# Fitting a helical minibinder to a molybdopterin converting factor subunit

A binder for this site on molybdopterin converting factor subunit 1, from Bacillota, faced a problem of mixed chemistry. Aromatic and aliphatic side chains lay exposed on the target's strands, close to charged residues and to loops with accessible backbone groups. Covering such a surface sheds water from the nonpolar atoms, but any polar group buried along with them needs a new partner.

The target sequence: MKIEVRLFAYFREGRDKKYFMEINKENITSRHILEELNIKVEEVAILLINGRDGKVDTLLKDGDVLSLFPPVGGG

The starting minibinder, 87 residues long: SKAAVARYIRRVRDETLRELSRIERRHGVDLRRLKRGMRRAADFFLSEVAKAPESDGYEKQAIVRALGVAVARRLRAAARIVRRAQQ

The predicted pose of the binder on its target:
């Protein structure tokens, strides 16, 4: 299974802005991707799957594009 | 283009701020924190657009979609504040 991951803002610090991840498992979710990248679920303010608001435990498909945004602005 | 996306972000910012202000007046609630947050979110997305490669249309589209999520969240928060004020 091949997943494209796009990182924004400070998620790019110490990382690339785009990854192609190949995972030889079934039943992979965004949570698994976050673990691989050492990003805590709590640090993700906006998670998009193929350009649509997604849930962290939704199953991913081969070729899915995951976009990760950290918290935006202060309160 | 990046210029068109930036204009869209500013328009959405202004439209959302106007709606939040209308809600404040109609219901007598204080939404200043949400309005500040909306301005900061727009500034964040404008910065991300400025950094995006012109050749990468997907990155610009992702930013626009994330802006929509940020707007929806603030309008829902405003609705919750109004409901609490009506109790």
């Amino acid at each position: 299974m091949k997943i494209e991951v796009r990182l924004f803002a400070y998620f790019r610090e110490g990382r690339d802005k785009k990854y192609f991840m190949e995972i030889n498992k079934e039943n992979i979710t965004s949570r698994h991707i976050l673990e691989e990248l050492n990003i805590k679920v709590e640090e993700v303010a906006i998670l998009l799957i193929n350009g649509r608001d997604g849930k962290v435990d939704t199953l991913l498909k081969d070729g899915d594009v995951l976009s990760l945004f950290p918290p935006v602005g202060g309160g | 283009s990046k210029a068109a996306v930036a204009r869209y972000i500013r328009r959405v910012r202004d439209e959302t701020l106007r709606e939040l202000s209308r809600i404040e007046r109609r219901h007598g609630v204080d939404l200043r924190r949400l309005k500040r947050g909306m301005r900061r979110a727009a500034d964040f997305f404008l910065s991300e657009v400025a950094k995006a490669p012109e050749s990468d249309g997907y990155e610009k589209q992702a930013i626009v979609r994330a802006l929509g999520v940020a707007v929806a969240r603030r309008l829902r928060a405003a609705a919750r504040i109004v409901r609490r004020a009506q109790q």

All structures described here were predicted, and every outcome came from a computed assessment of those structures, with nothing measured.

In the starting model, the binder's second and third helices formed the interface. Helix 2 lay against target A9, F69 and the C-terminal tail, while helix 3 crossed the strands bearing target R6, F8 and I46. Each candidate carried one substitution in the binder and was compared with the parent sequence, meaning the best design up to that point.

## 1. E59→N

E59, on binder helix 3, rested against target F8 and formed a salt bridge with target R12. With asparagine there, the candidate ranked worse, and glutamate was kept. The model gave no reliable placement for the binder, so the new contacts were unknown. A shorter, neutral side chain would probably have sacrificed the attraction to the arginine.

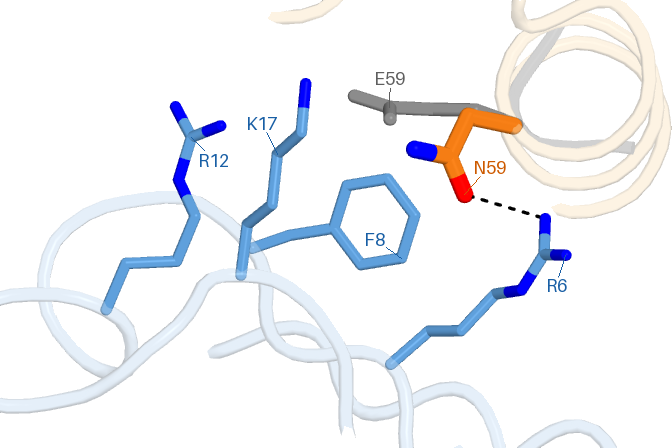
E59→N beside target R6, F8, R12 and K17, with the old side chain in gray, the new one in orange and target residues in blue. In every panel, a dashed line is a polar contact in that particular model; the discussion ignores those that don't recur across predictions.

## 2. I63→L

One turn along the helix, binder I63 also touched target F8. Exchanging it for its isomer leucine was predicted to destabilize the complex, so the parent sequence stood. The binding geometry was uncertain, but since size and hydrophobicity hardly changed, the branching of isoleucine may have suited the ring better.

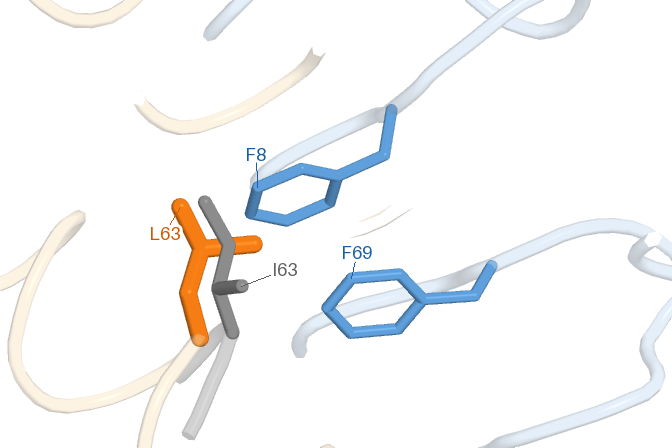
I63→L shown with target F8 and F69.

## 3. F45→D

Aspartate replaced F45 of binder helix 2, whose ring lay against target F69. This candidate ranked worse and was set aside. No dependable arrangement of the chains emerged. The likely cost was the loss of an aromatic contact, compounded by placing a carboxylate beside a nonpolar surface.

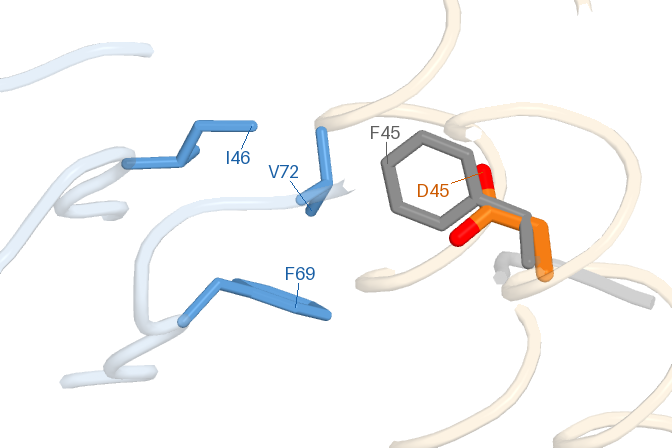
F45→D overlaid on the parent's pose, with target I46, F69 and V72.

## 4. R73→S

Farther along helix 3, binder R73 made a hydrogen bond to the backbone of target A45. Serine at this position was predicted to destabilize the complex and was not adopted. Its contacts could not be assigned with confidence, though it was probably too short to reach the same backbone group.

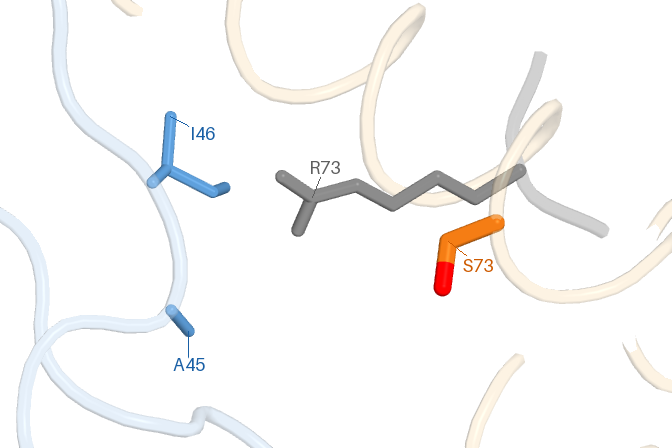
R73→S near target A45 and I46.

## 5. R73→I

The same arginine, with its bond to target A45, was next exchanged for isoleucine. The candidate ranked worse, leaving R73 in place, and its docking was unresolved. That neither a small polar residue nor a hydrophobic one could stand in suggested a need for arginine's reach, hydrogen bonding or charge.

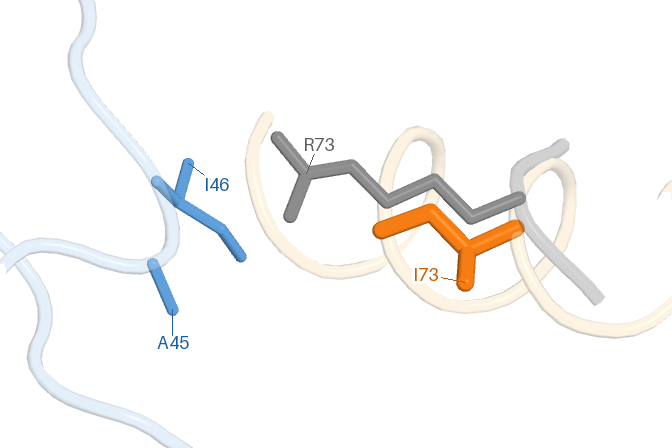
R73→I near target A45 and I46.

## 6. R65→H

Binder R65, in helix 3, lay over the target loop at G51. Histidine ranked worse here, and the parent sequence was retained. The model was too uncertain to show why. One possibility was that a rigid ring fitted poorly against the backbone that a glycine leaves exposed.

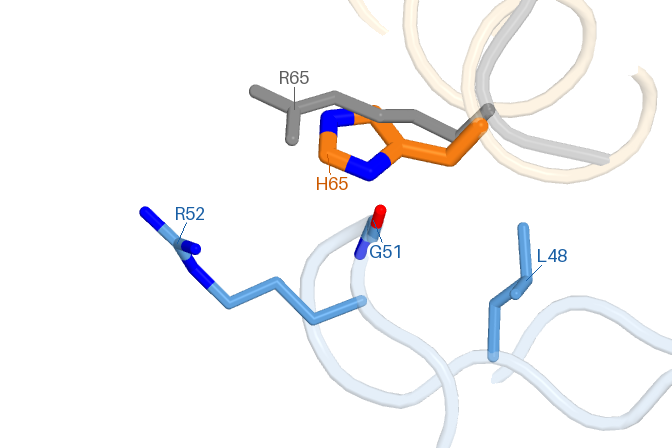
R65→H with target L48, G51 and R52.

## 7. A66→W

The methyl group of binder A66 pointed from helix 3 toward target I46 and F69. Introducing tryptophan was predicted to destabilize the complex, so alanine stayed. Although no trustworthy complex was obtained, an indole would plausibly have needed more room than those target side chains allowed.

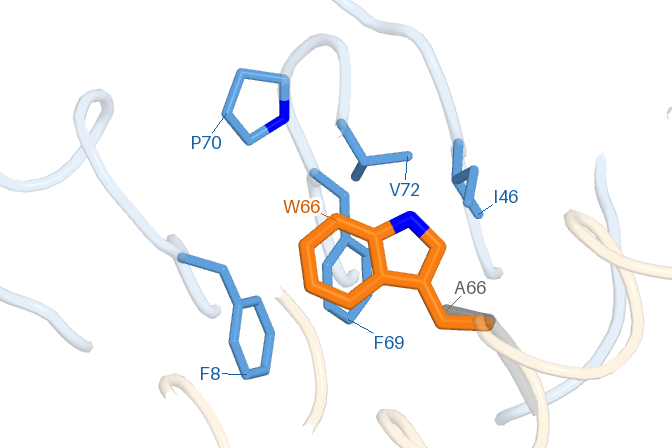
A66→W overlaid on the parent's pose, among target F8, I46, F69, P70 and V72.

## 8. Y58→E

Near the start of helix 3, binder Y58 contacted target R6 and V65 and hydrogen-bonded to the backbone of target G51. With glutamate in its place, the candidate ranked far better and became the parent sequence.

E58 still lay against target R6 and now formed a salt bridge with it, while the tyrosine's other contacts were gone. The charge pairing apparently outweighed both those losses and the repulsion expected from nearby target E4.

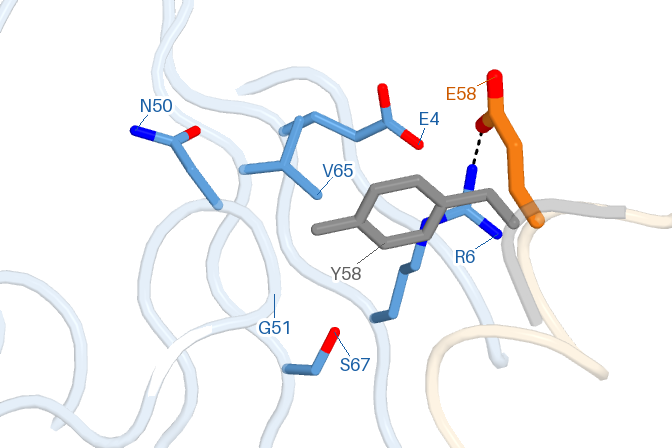
Y58→E with target E4, R6, N50, G51, V65 and S67.

## 9. V69→N

In the parent sequence now carrying E58, asparagine replaced V69 of helix 3, which touched target I46 and D53. The substitution was predicted to destabilize the complex severely and was dropped. The binder could no longer be placed reliably. A polar amide was presumably a poor cover for the target isoleucine, and asparagine also tends to weaken helices.

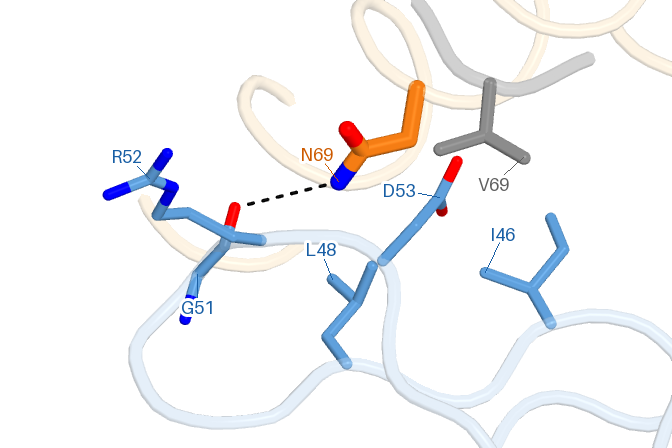
V69→N among target I46, L48, G51, R52 and D53.

## 10. R40→Q

R40, on binder helix 2, only grazed the target's tail at V72, G73 and G74 in the parent model. Glutamine left the ranking essentially unchanged and was not carried forward. Q40 settled against target G73, while elsewhere binder E58 lost its close packing with target R6. A positive charge beside the tail seemed to contribute little.

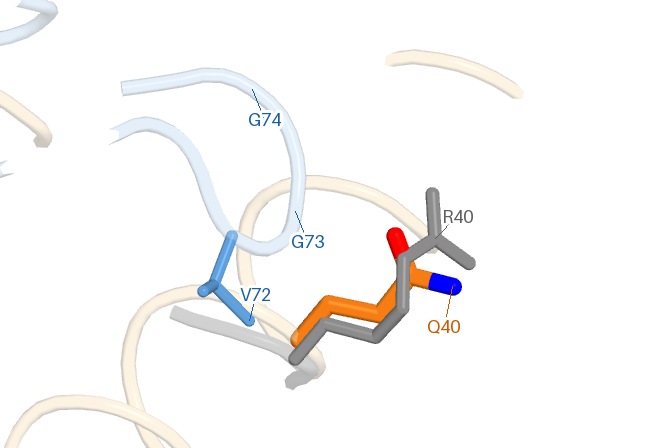
R40→Q beside target V72, G73 and G74.

## 11. A62→D

Binder A62 sat in helix 3 against the ring of target F8. Aspartate here was predicted to stabilize the complex, and it joined E58 in the parent sequence.

D62 preserved the contact with target F8 and added a salt bridge to target R6 and a hydrogen bond to target S67. On helix 2, binder F44 also gained a contact with target P70. Bringing a carboxylate into an interface costs hydration, but the arginine and serine probably repaid that cost.

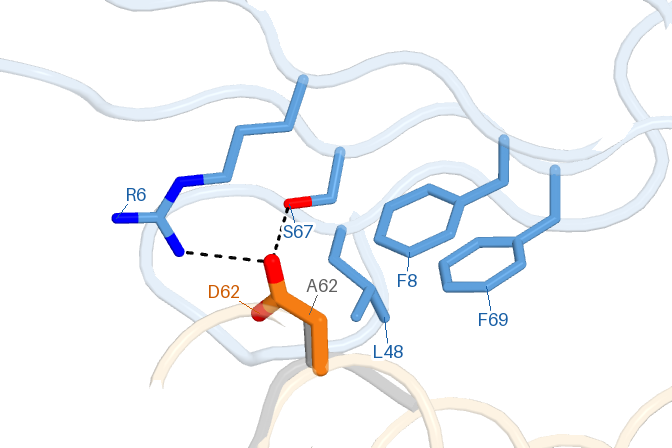
A62→D with target R6, F8, L48, S67 and F69.

## 12. A66→M

Methionine, flexible and unbranched, took the place of binder A66 against target I46 and F69. This candidate ranked far worse and was discarded. Its model offered no credible binding mode. As with tryptophan, excess volume was the likely explanation, and flexibility did not appear to relieve it.

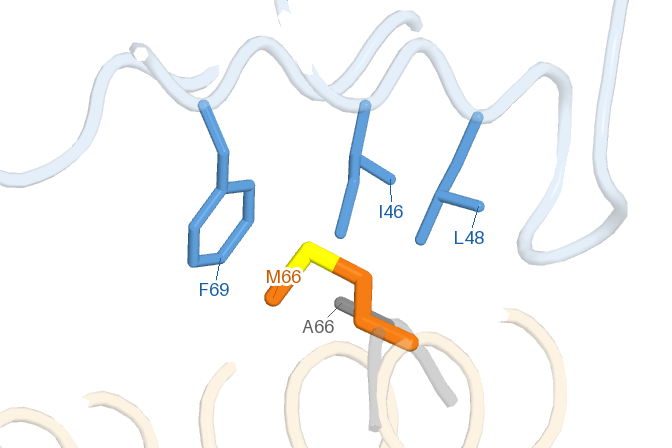
A66→M beside target I46, L48 and F69.

## 13. S47→G

S47, in binder helix 2, had no consistent contact with the target. The glycine candidate ranked about level with the parent sequence, which kept its serine. G47 likewise found no lasting partner. The salt bridges from binder D56 to target K17 and from binder E58 to target K18, both present in the parent model, disappeared, suggesting that neither was critical.

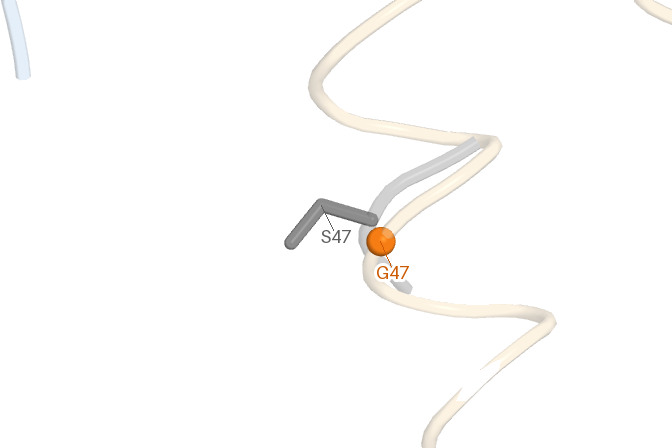
S47→G, with no target residue near enough to be drawn.

## 14. F44→Y

Binder F44 reached from helix 2 to target A9, F69, P70 and V72. Adding a hydroxyl made no appreciable difference to predicted stability, and phenylalanine was retained. Y44 still touched target A9 and V72 and hydrogen-bonded to the backbone of target P70, but no longer lay against target F69. The polar gain may simply have balanced the lost packing.

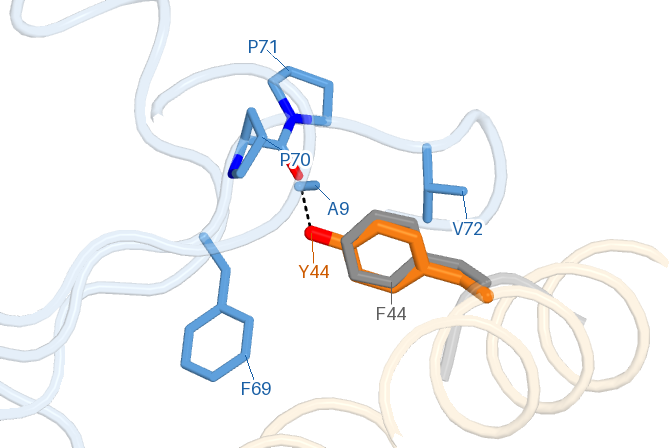
F44→Y among target A9, F69, P70, P71 and V72.

## 15. A66→L

This candidate put leucine at binder position 66, where alanine met target I46 and F69. The prediction was a large destabilization, and alanine again remained. The new contacts could not be read from so uncertain a model. With tryptophan, methionine and leucine all disfavored, the simplest inference was that helix 3 approached too closely here to admit a large side chain.

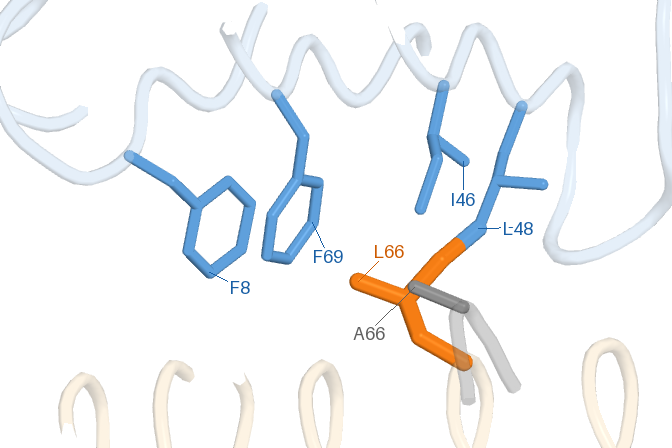
A66→L with target F8, I46, L48 and F69.

## 16. E58→P

In the parent model, binder E58 lay along target R6 and formed salt bridges with target R6 and K18, despite the neighboring negative charge of target E4. Proline ranked worse, so glutamate stayed. P58 made only glancing contact with the arginine. Loss of the charge pairing was the probable cause, although proline might also have altered the start of helix 3.

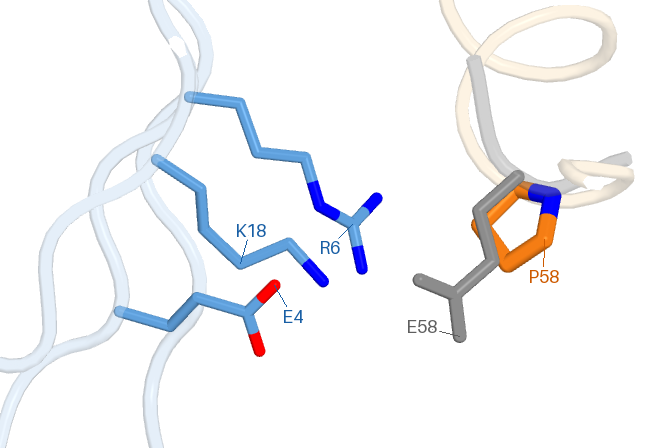
E58→P near target E4, R6 and K18.

## 17. R65→N

Asparagine replaced binder R65 where it rested on target G51. The substitution was predicted to stabilize the complex and was carried forward. N65 maintained that contact and added a hydrogen bond to the glycine's backbone. Since histidine had ranked worse, albeit in an earlier parent sequence, the benefit probably came from the fit of the small amide more than from removing arginine.

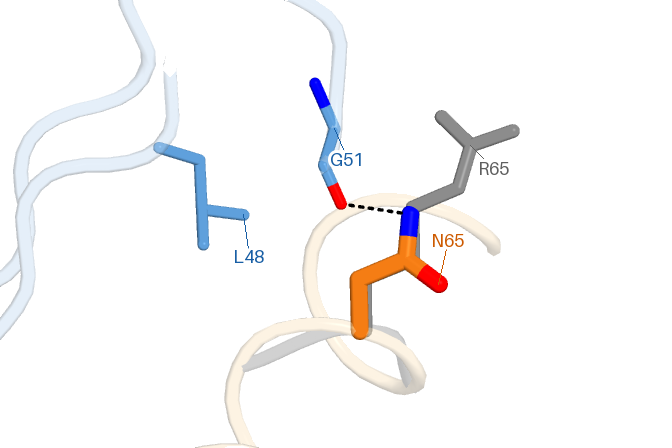
R65→N beside target L48 and G51.

## The best design and what the target favored

Candidate 17 was the best design overall. It combined Y58→E, A62→D and R65→N along one face of helix 3, ranked far better than the starting design, and had a confidently predicted interface.

Its sequence: SKAAVARYIRRVRDETLRELSRIERRHGVDLRRLKRGMRRAADFFLSEVAKAPESDGEEKQDIVNALGVAVARRLRAAARIVRRAQQ

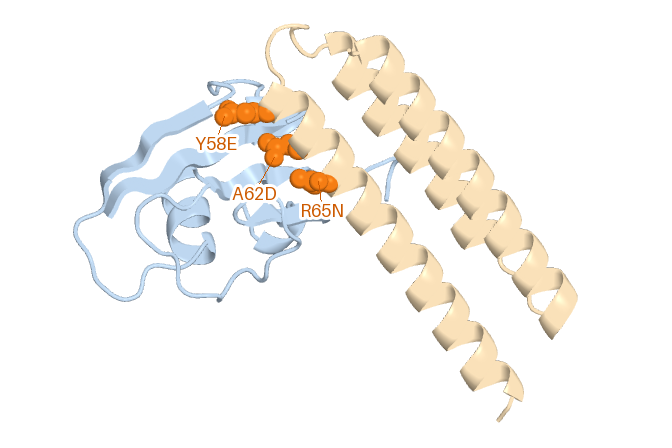
The whole final complex, with the target in pale blue, the binder in pale orange and the side chains that differ from the start as orange spheres.

The predictions favored a closely fitted nonpolar center, with binder F45 on target F69, binder I63 on target F8, and binder V69 on target I46. Binder position 66, against target I46 and F69, did best as alanine. Binder position 44 accepted either phenylalanine or tyrosine, and positions 40 and 47 tolerated the substitutions tried.

Around that center, the models preferred polar side chains with specific partners. Acidic residues at binder positions 58 and 62 converged on target R6, and binder E59 paired with target R12 and K17. A short amide at binder position 65 met the backbone of target G51, while binder R73 reached the backbone of target A45 and, in the final model, the carboxylate of target D53.

The binder changes they disfavored were bulk at position 66, polar replacements at 45 and 69, leucine at 63, histidine at 65, and loss of the charged side chains at 58, 59 and 73. Many of those variants gave no reliable structure, so their rankings were firmer evidence than the explanations offered for them.